Antibody recognition of a DUF493 domain-containing protein

The target is a DUF493 domain-containing protein from Bacteroidota, possibly a single domain of it. The binder is an antibody Fv with a heavy chain (HC) and a light chain (LC). All structures here are computed, and every verdict on binding comes from a prediction rather than a measurement.

Target sequence: MFMQSPQSPFGNNEKLKFPLSYDLKIIVISGNNHDDNKAMCEQIFVKLNVRFSNWRQKESKKGKYTSYTVHVRIIDEMMMKQLYAELNSIPGIKMAI

Starting design: VH: QVQLKESGPGLVAPSQSLSITCTVSGLSLSGHAMNWVRQPPGKGLEWLGMIALMGVAFYNSTLKSRLSISKDNSKSQIFLKMNSLQTIDDARYYCVRNTDDGVELEYWGQGTLVTVSA VL: QAVVTQESALTTSPGETVTLTCRSSTGAVTESHYANWVQEKPDHLFTGLIGATDNRLPGVPARFSGSLIGDKAALTITGAQTEDEAIYFCALLSNGQWVFGGGTKLTVL

Here is the predicted structure of the unmutated complex.
Amino acid sequence: MFMQSPQSPFGNNEKLKFPLSYDLKIIVISGNNHDDNKAMCEQIFVKLNVRFSNWRQKESKKGKYTSYTVHVRIIDEMMMKQLYAELNSIPGIKMAI
Amino acid sequence: QVQLKESGPGLVAPSQSLSITCTVSGLSLSGHAMNWVRQPPGKGLEWLGMIALMGVAFYNSTLKSRLSISKDNSKSQIFLKMNSLQTIDDARYYCVRNTDDGVELEYWGQGTLVTVSA
Amino acid sequence: QAVVTQESALTTSPGETVTLTCRSSTGAVTESHYANWVQEKPDHLFTGLIGATDNRLPGVPARFSGSLIGDKAALTITGAQTEDEAIYFCALLSNGQWVFGGGTKLTVL
Repeated sequence: MFMQSPQSPFGNNEKLKFPLSYDLKIIVISGNNHDDNKAMCEQIFVKLNVRFSNWRQKESKKGKYTSYTVHVRIIDEMMMKQLYAELNSIPGIKMAI
Repeated sequence: QVQLKESGPGLVAPSQSLSITCTVSGLSLSGHAMNWVRQPPGKGLEWLGMIALMGVAFYNSTLKSRLSISKDNSKSQIFLKMNSLQTIDDARYYCVRNTDDGVELEYWGQGTLVTVSA
Repeated sequence: QAVVTQESALTTSPGETVTLTCRSSTGAVTESHYANWVQEKPDHLFTGLIGATDNRLPGVPARFSGSLIGDKAALTITGAQTEDEAIYFCALLSNGQWVFGGGTKLTVL
């Protein structure tokens, strides 16, 4: 195994400039009420000091999952990587895209 | 209509790096998460990683130290780089687009064959 | 590390109903695994069929359906056709990663 720095997730011309605000999309299996789903995500936002606002949602075609959208402010690349990693590591409840 | 086309080197020497480009037509990359998947000859599929809408990449944990996924929305391209190739990395490499606002592995490219040999 | 297991091969006949299954080594498959089903036809032509357990993707024939049966994800083909002869892979989301099964080779005779 090589002892080297982590690889950058960003490509040549798509370097993000921080701080960055955007609409984060989070996929959750339908079945829990929306407030509970948002609270689970918000625990991660608070833990990582991510500012967030303006929640909205839509149901999938068959209502099997809900796509949430929340506006977030990300101050650097490390915060962004941690946020997505923590959201995506929750088995079957959350998938951030 | 959506098309995904992978372009890679074909043949790579052991211990060298692999670079593959996926070119997407018929959609904007900024609307869909994109995946890399490989299939070794005569074997099943292995997920390599995903790049999210804003460019954050996630990797198969067993391969993470060797992988880099990035994209260029202006060229409608997604990139895979893999370091330190060995013969166990022989495979057909595919890019895969998720559904809009979804998690479904919907559209697959034709794949590009990569062979690791001297 | 999750291991996803599928039947290696199944044989059916035109007009018959066949069910393919997908099991996880870590326990029961649930909605939280977001089971996907993917079809591979010659030569290396992959098409997504089902996502999120039972969500049939656009353009996929209605004879394909997904479900949970017992502790497994399932793909059911109701009224199999000769063009359904293919390899079918399931994928489960486990620990933030997609894990594919080994694939089921379906023969339609």

Numbering is sequential along each chain, and residues without an HC or LC prefix belong to the target. The starting design lays CDR-H2 across strand residues Leu20, Tyr22, Lys25 and Ile97 and helix residues Met80 and Tyr84. In CDR-H3, HC Asp101 forms salt bridges with Lys25 and Lys58, HC Val103 rests on Ile27 and Met95, and HC Glu104 hydrogen-bonds to Tyr65. The light chain meets Ile29, Tyr65 and the loop bearing Lys62 and Lys64. This design is the first lead, and each mutant is built on and compared with the current lead.

1. LC Asp54→Ser/LC Leu93→Met leaves predicted binding essentially unchanged. In CDR-L2, serine gives up a salt bridge with Lys64 and a backbone hydrogen bond to Lys62. In CDR-L3, methionine reaches Met95, and the binder settles differently. Either that salt bridge matters little or new contacts offset it. The starting design remains the lead.

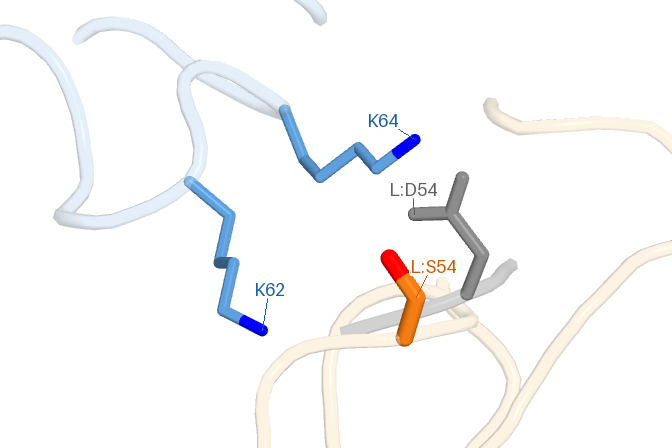
LC Asp54→Ser beside Lys62 and Lys64, with the old side chain gray, the new one orange and target residues blue. Here and below, any dashes link polar atoms that lie close in one sampled model; some don't hold up in repeat predictions, and the text doesn't count them.

2. HC Leu53→Gly/LC Ser32→Tyr makes no appreciable difference to predicted binding. Glycine forfeits the CDR-H2 contacts with Lys25 and Ile97, while the CDR-L1 tyrosine spreads over Ile29, Gly92 and Lys94. Loss and gain may cancel in the repositioned complex, and neither mutation is kept.

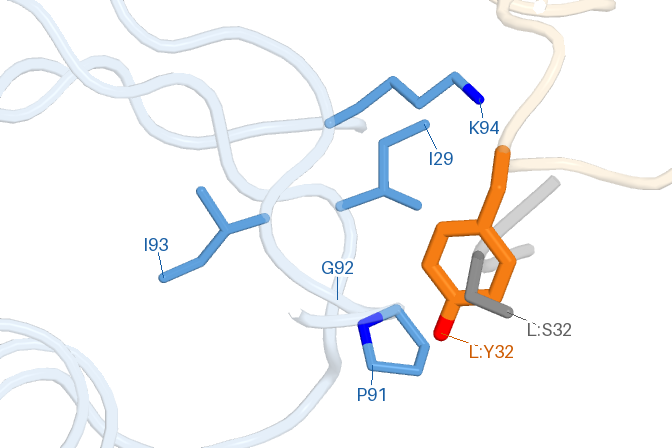
LC Ser32→Tyr with Ile29, Gly92 and Lys94.

3. HC Leu53→Tyr/HC Met54→Phe is predicted to bind about as well as the current lead. Tyrosine takes over leucine's contacts with Lys25 and Ile97, and phenylalanine retains Tyr22 but not Leu20. The larger rings find no new partners of their own, and the lead stands.

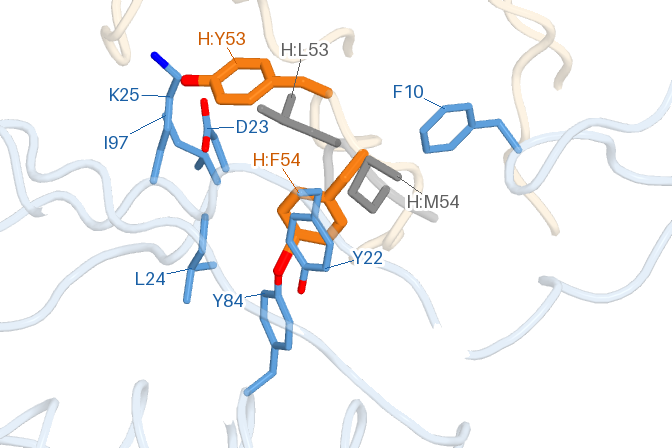
HC Leu53→Tyr/HC Met54→Phe near Tyr22, Lys25 and Ile97.

4. HC Val56→Tyr/LC Gln97→His is predicted to improve binding. The CDR-H2 tyrosine lies against Met80 and Tyr84, as valine did, and the binder adjusts its seat. LC position 97 has no lasting contact in either form. A broad ring plausibly covers the helix better, although the mutations are not tested separately. Both enter the lead.

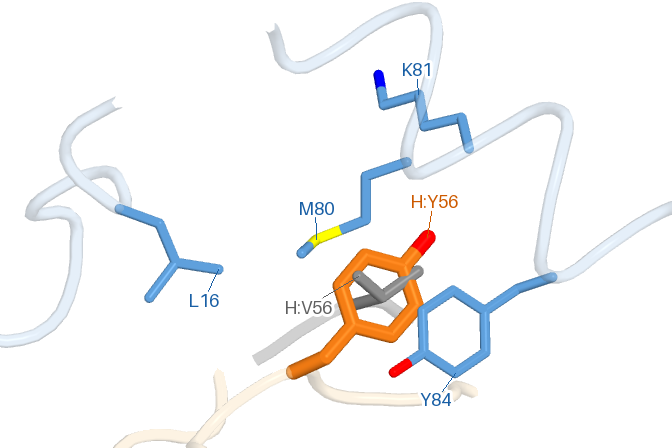
HC Val56→Tyr against Met80, Lys81 and Tyr84.

5. HC Asp101→Asn/HC Val103→Ile is a poorer predicted binder. The neutral amide hydrogen-bonds to Lys25 but cannot replace the salt bridges with Lys25 and Lys58. Isoleucine keeps Met95 while losing Ile27 and Tyr65. Lost charge pairing and a looser CDR-H3 fit could both contribute, and the mutant is dropped.

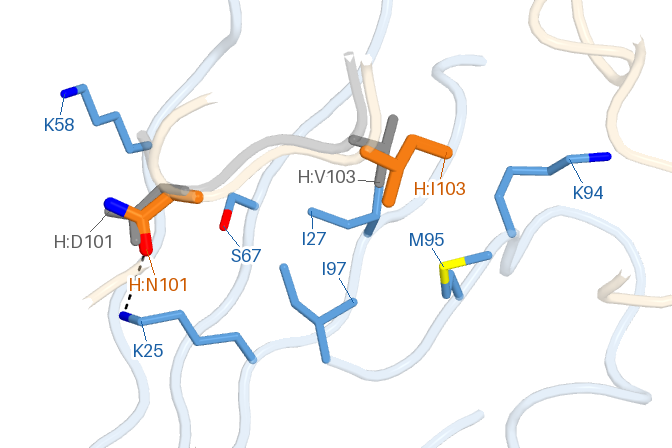
HC Asp101→Asn/HC Val103→Ile among Lys25, Ile27, Lys58 and Met95.

6. HC Met54→Pro/HC Glu104→Leu is predicted to stabilize the complex. Methionine touched Leu16 and Tyr22, whereas proline nestles among Tyr22, Met80 and Tyr84, where a compact nonpolar ring may suit the junction of strand and helix. Leucine stays against Tyr65 without glutamate's hydrogen bond. As the binder moves, HC Asp100 gains a backbone hydrogen bond to Lys25, and HC Asp101 loses its salt bridge there. The pair is carried forward.

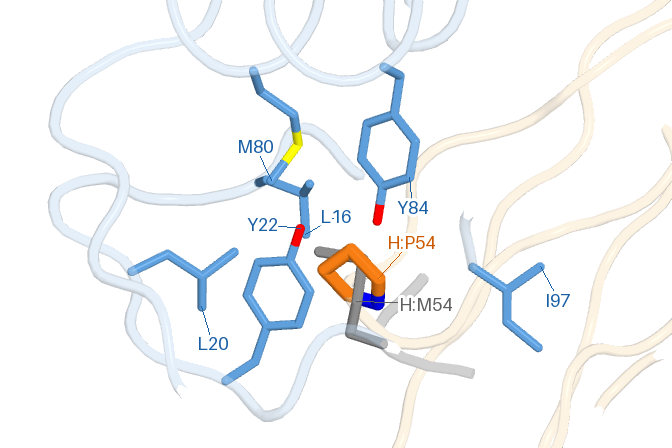
HC Met54→Pro with Tyr22, Met80 and Tyr84.

7. With LC Glu31→Asp/LC Gly96→Thr, predicted binding is improved. The shorter CDR-L1 acid preserves the salt bridge with Lys64, and the CDR-L3 threonine reaches helix residue Asn88, which glycine did not. The added contact is a reasonable explanation, though a less flexible acid might also help. This mutant becomes the current lead.

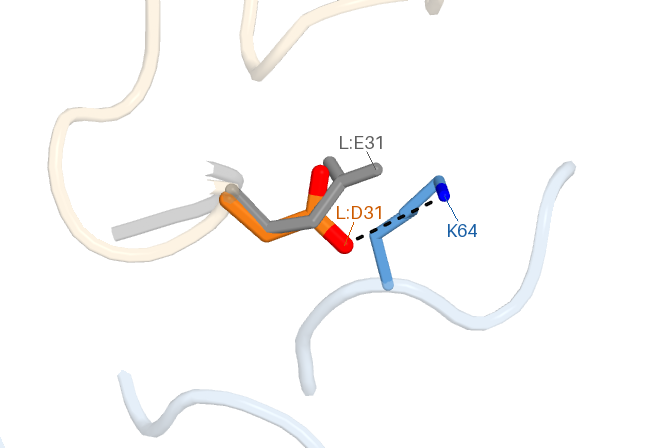
LC Glu31→Asp next to Lys64.

8. HC Pro54→Tyr/HC Asp101→Asn/LC Tyr34→Met/LC Thr96→Tyr is a much poorer predicted binder. HC Tyr54 loses Met80, LC Met34 loses Ile27, and HC Asn101 trades a backbone hydrogen bond to Ser67 for contact with Lys25. LC Tyr96 adds hydrogen bonds to the backbone of Asn88 and Ile93, but the binder is displaced and its backbone hydrogen bonds to Lys25 break. The local gain apparently cannot pay for the wider disruption, so the lead is retained.

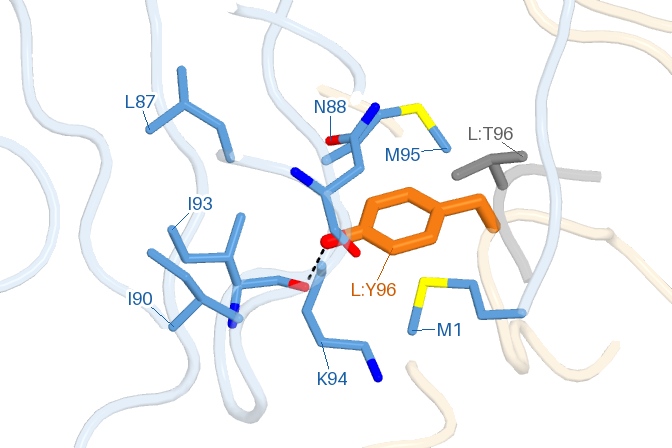
LC Thr96→Tyr near Asn88, Ile93, Lys94 and Met95.

9. HC Leu53→Lys/HC Asp101→Thr sharply reduces predicted binding. Lysine hydrogen-bonds to the backbone of Asp23 but abandons Lys25 and Ile97, and threonine loses the backbone hydrogen bond to Ser67. Since glycine at HC position 53 was tolerated in mutant 2, lost leucine contacts alone seem an insufficient cause. Adding a positive charge and removing a negative one near target lysines is a likelier one. Neither mutation is kept.

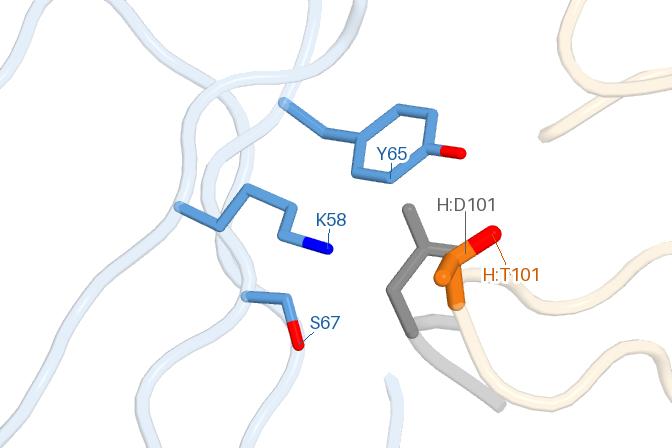
HC Asp101→Thr with Lys58, Tyr65 and Ser67.

10. HC Pro54→Gly/HC Asp101→Arg/LC Tyr34→Phe/LC Asn55→Arg is predicted to impair binding. Glycine only grazes the site proline filled, HC Arg101 brings a like charge close to Lys58, and LC Arg55 loses the contact with Lys62. Phenylalanine keeps all of tyrosine's partners, so suspicion falls on the vacated site and the added positive charges. The lead is unchanged.

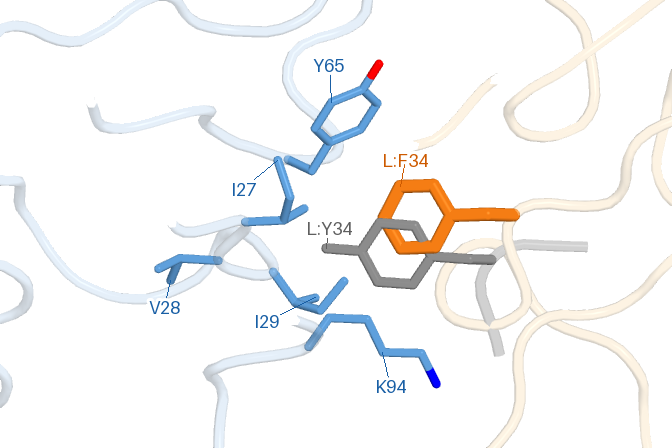
LC Tyr34→Phe among Ile27, Ile29, Tyr65 and Lys94.

11. HC Gly55→Pro/HC Tyr56→Phe/HC Asp100→Glu/HC Val103→Leu is predicted to destabilize the complex severely. Proline gains Leu16 and leucine gains Ile27, but phenylalanine holds only Met80, releasing Lys81 and Tyr84. Glutamate loses the backbone hydrogen bond to Lys25. Proline in place of a flexible glycine may reshape CDR-H2, though no single cause is isolated. The mutant is discarded.

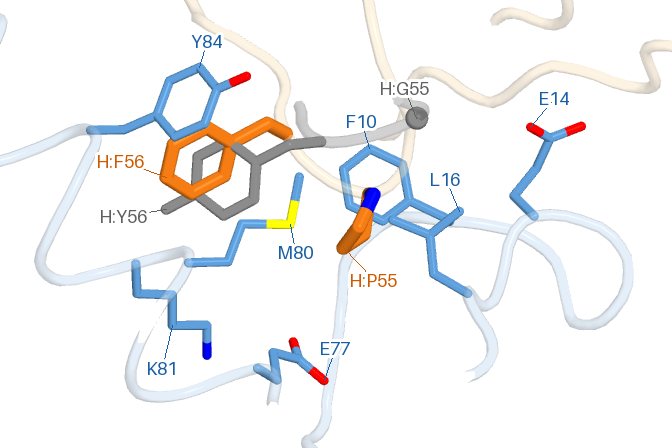
HC Gly55→Pro/HC Tyr56→Phe near Leu16, Met80, Lys81 and Tyr84.

12. For HC Pro54→Ile/HC Tyr56→Ile, predicted binding is greatly reduced. The isoleucines keep most of the old partners, losing only Lys81, while the binder slips and the HC Gly31 backbone hydrogen bond to Lys25 disappears. These modest changes do not fully explain so large a drop, which suggests that shape matters here beyond hydrophobicity. The lead keeps both rings.

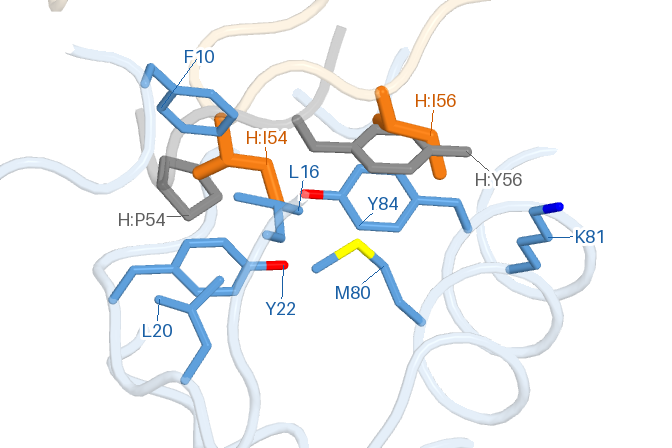
HC Pro54→Ile/HC Tyr56→Ile with Tyr22, Met80, Lys81 and Tyr84.

13. HC Ala52→Leu/HC Val103→Ile/LC Asp54→Trp/LC Leu93→Gln is predicted to impair binding heavily. HC Leu52 reaches Tyr84, but HC Ala33 and HC Met50 come away from Ile97, perhaps pushed off by its bulk. Isoleucine exchanges Met95 for Ile27 and Tyr65, tryptophan removes a salt bridge with Lys64, and glutamine puts a polar group against Met95. None is adopted.

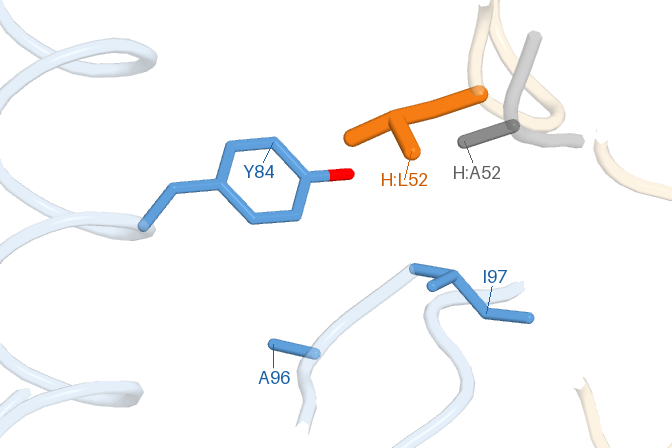
HC Ala52→Leu beside Tyr84 and Ile97.

14. After HC Gly102→Asp/LC Asp31→Gly, predicted binding is about the same. The new CDR-H3 aspartate hydrogen-bonds to Tyr65, and HC Asp101 regains its salt bridge with Lys25. Against this, glycine forfeits a salt bridge with Lys64, and backbone hydrogen bonds to Lys25 are lost. The exchange appears even, and the current lead stays.

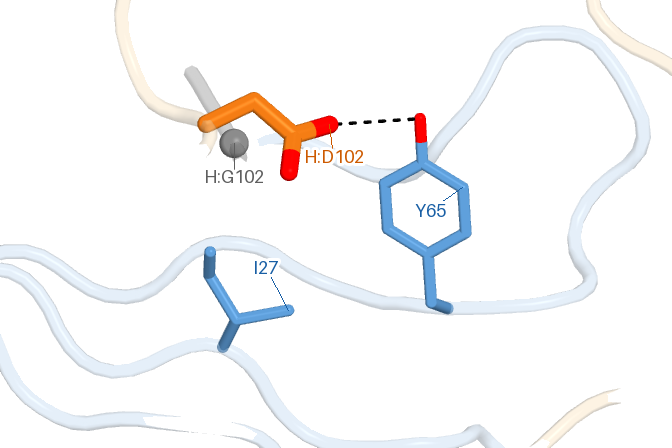
HC Gly102→Asp near Ile27 and Tyr65.

15. HC Asp100→Asn/HC Asp101→Trp/LC Asn55→Ile/LC Thr96→Glu is a far poorer predicted binder. Asparagine preserves the backbone hydrogen bond to Lys25, tryptophan lies over Lys58, Ser60 and Tyr65, and glutamate hydrogen-bonds to Asn88, while isoleucine leaves Lys62. Stripping both acids from a loop that faces lysines probably outweighs the new contacts. The mutant is set aside.

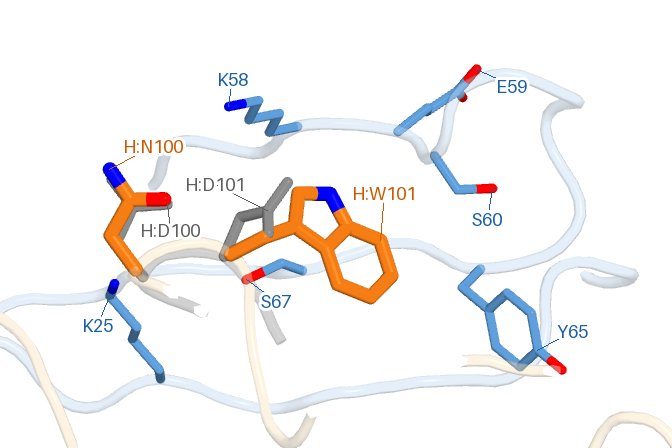
HC Asp100→Asn/HC Asp101→Trp with Lys25, Lys58, Ser60 and Tyr65.

16. HC His32→Tyr/HC Thr99→Asp/LC Tyr34→Phe/LC Ala35→Pro is a better predicted binder. HC Tyr32 and LC Pro35 make no persistent contact, HC Asp99 only brushes Tyr65, and phenylalanine retains Ile27, Ile29, Tyr65 and Lys94. The main gain is at the unmutated HC Asp101, which now pairs with Lys25, touches Ile27 and hydrogen-bonds to Ser67. The benefit may therefore be indirect, through loop positioning or added negative charge. All four mutations join the lead.

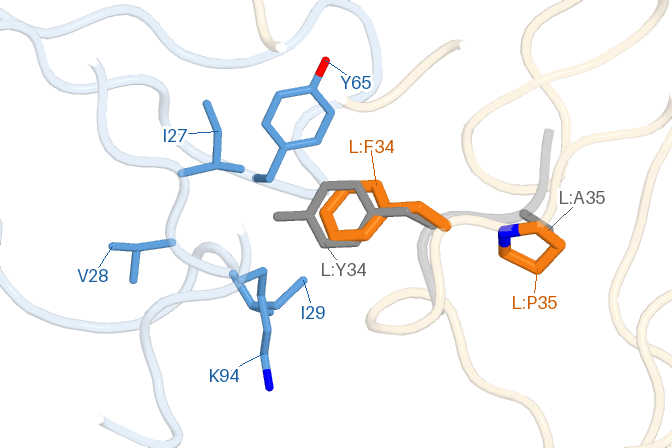
LC Tyr34→Phe/LC Ala35→Pro near Ile27, Ile29, Tyr65 and Lys94.

17. HC Pro54→Leu/HC Asp101→Gly reduces predicted binding. Leucine reaches further, to Leu24 and Ile74, but lets go of Met80. Glycine surrenders the salt bridges with Lys25 and Lys58 and the contacts with Ile27 and Tyr65, leaving a backbone hydrogen bond to Ser67. The deeper nonpolar contact seemingly cannot compensate, and the lead holds.

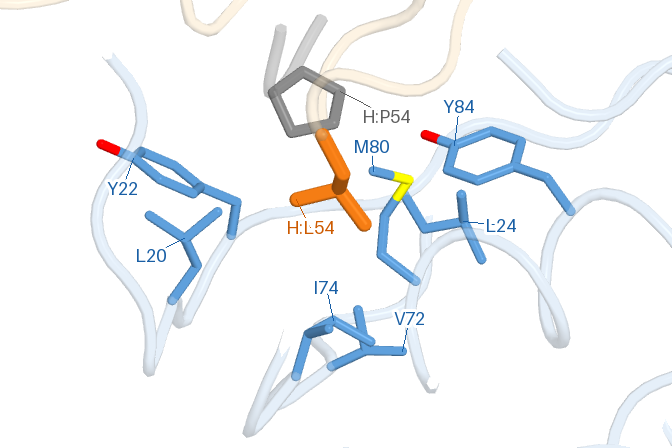
HC Pro54→Leu among Tyr22, Leu24, Ile74, Met80 and Tyr84.

The best design overall is mutant 16, which also carries the mutations of mutants 4, 6 and 7. It is a far better predicted binder than the starting design, and its interface is modelled with confidence.

Final design: VH: QVQLKESGPGLVAPSQSLSITCTVSGLSLSGYAMNWVRQPPGKGLEWLGMIALPGYAFYNSTLKSRLSISKDNSKSQIFLKMNSLQTIDDARYYCVRNDDDGVLLEYWGQGTLVTVSA VL: QAVVTQESALTTSPGETVTLTCRSSTGAVTDSHFPNWVQEKPDHLFTGLIGATDNRLPGVPARFSGSLIGDKAALTITGAQTEDEAIYFCALLSNTHWVFGGGTKLTVL

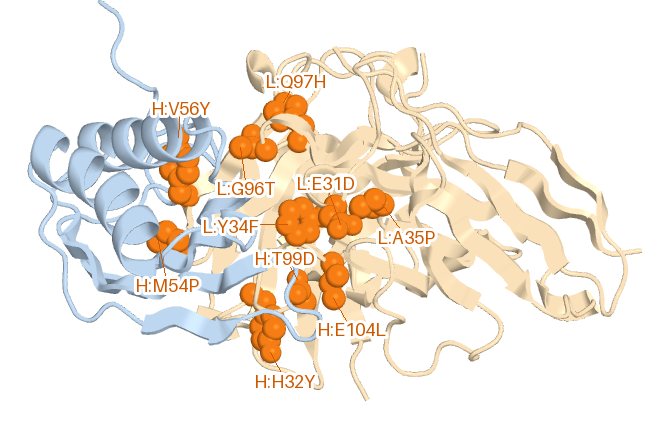
The final complex, with the target pale blue, the binder pale orange and side chains that differ from the start shown as orange spheres.

The predictions favor a binder that combines a close nonpolar fit with well-placed acids, although every mutant changes several residues and the preferences at single positions are inferred. Against Tyr22, Met80, Lys81 and Tyr84, they favor a compact proline at HC position 54 and a tyrosine at HC position 56. Around Ile97, they favor nonpolar contacts from HC Ala33, HC Met50, HC Ala52 and HC Leu53. Across Ile27, Ile29, Tyr65 and Lys94, an aromatic ring at LC position 34 fits, with no apparent need for a hydroxyl, and a small valine serves beside it at HC position 103.

Lys25 and Lys58 call for aspartates at HC positions 100 and 101. Every mutant that replaces HC Asp101 is a poorer predicted binder, even when the lead shows no steady salt bridge there. LC Asp31 and LC Asp54 complement the loop bearing Lys62 and Lys64, but either can be lost without net predicted cost when other contacts are gained. The predictions disfavor positive charges near the target's lysines, loss of the CDR-H3 acids, replacement of HC Pro54 or HC Tyr56, and added bulk at HC positions 52 and 103 or LC position 96, even where the larger side chain finds new partners.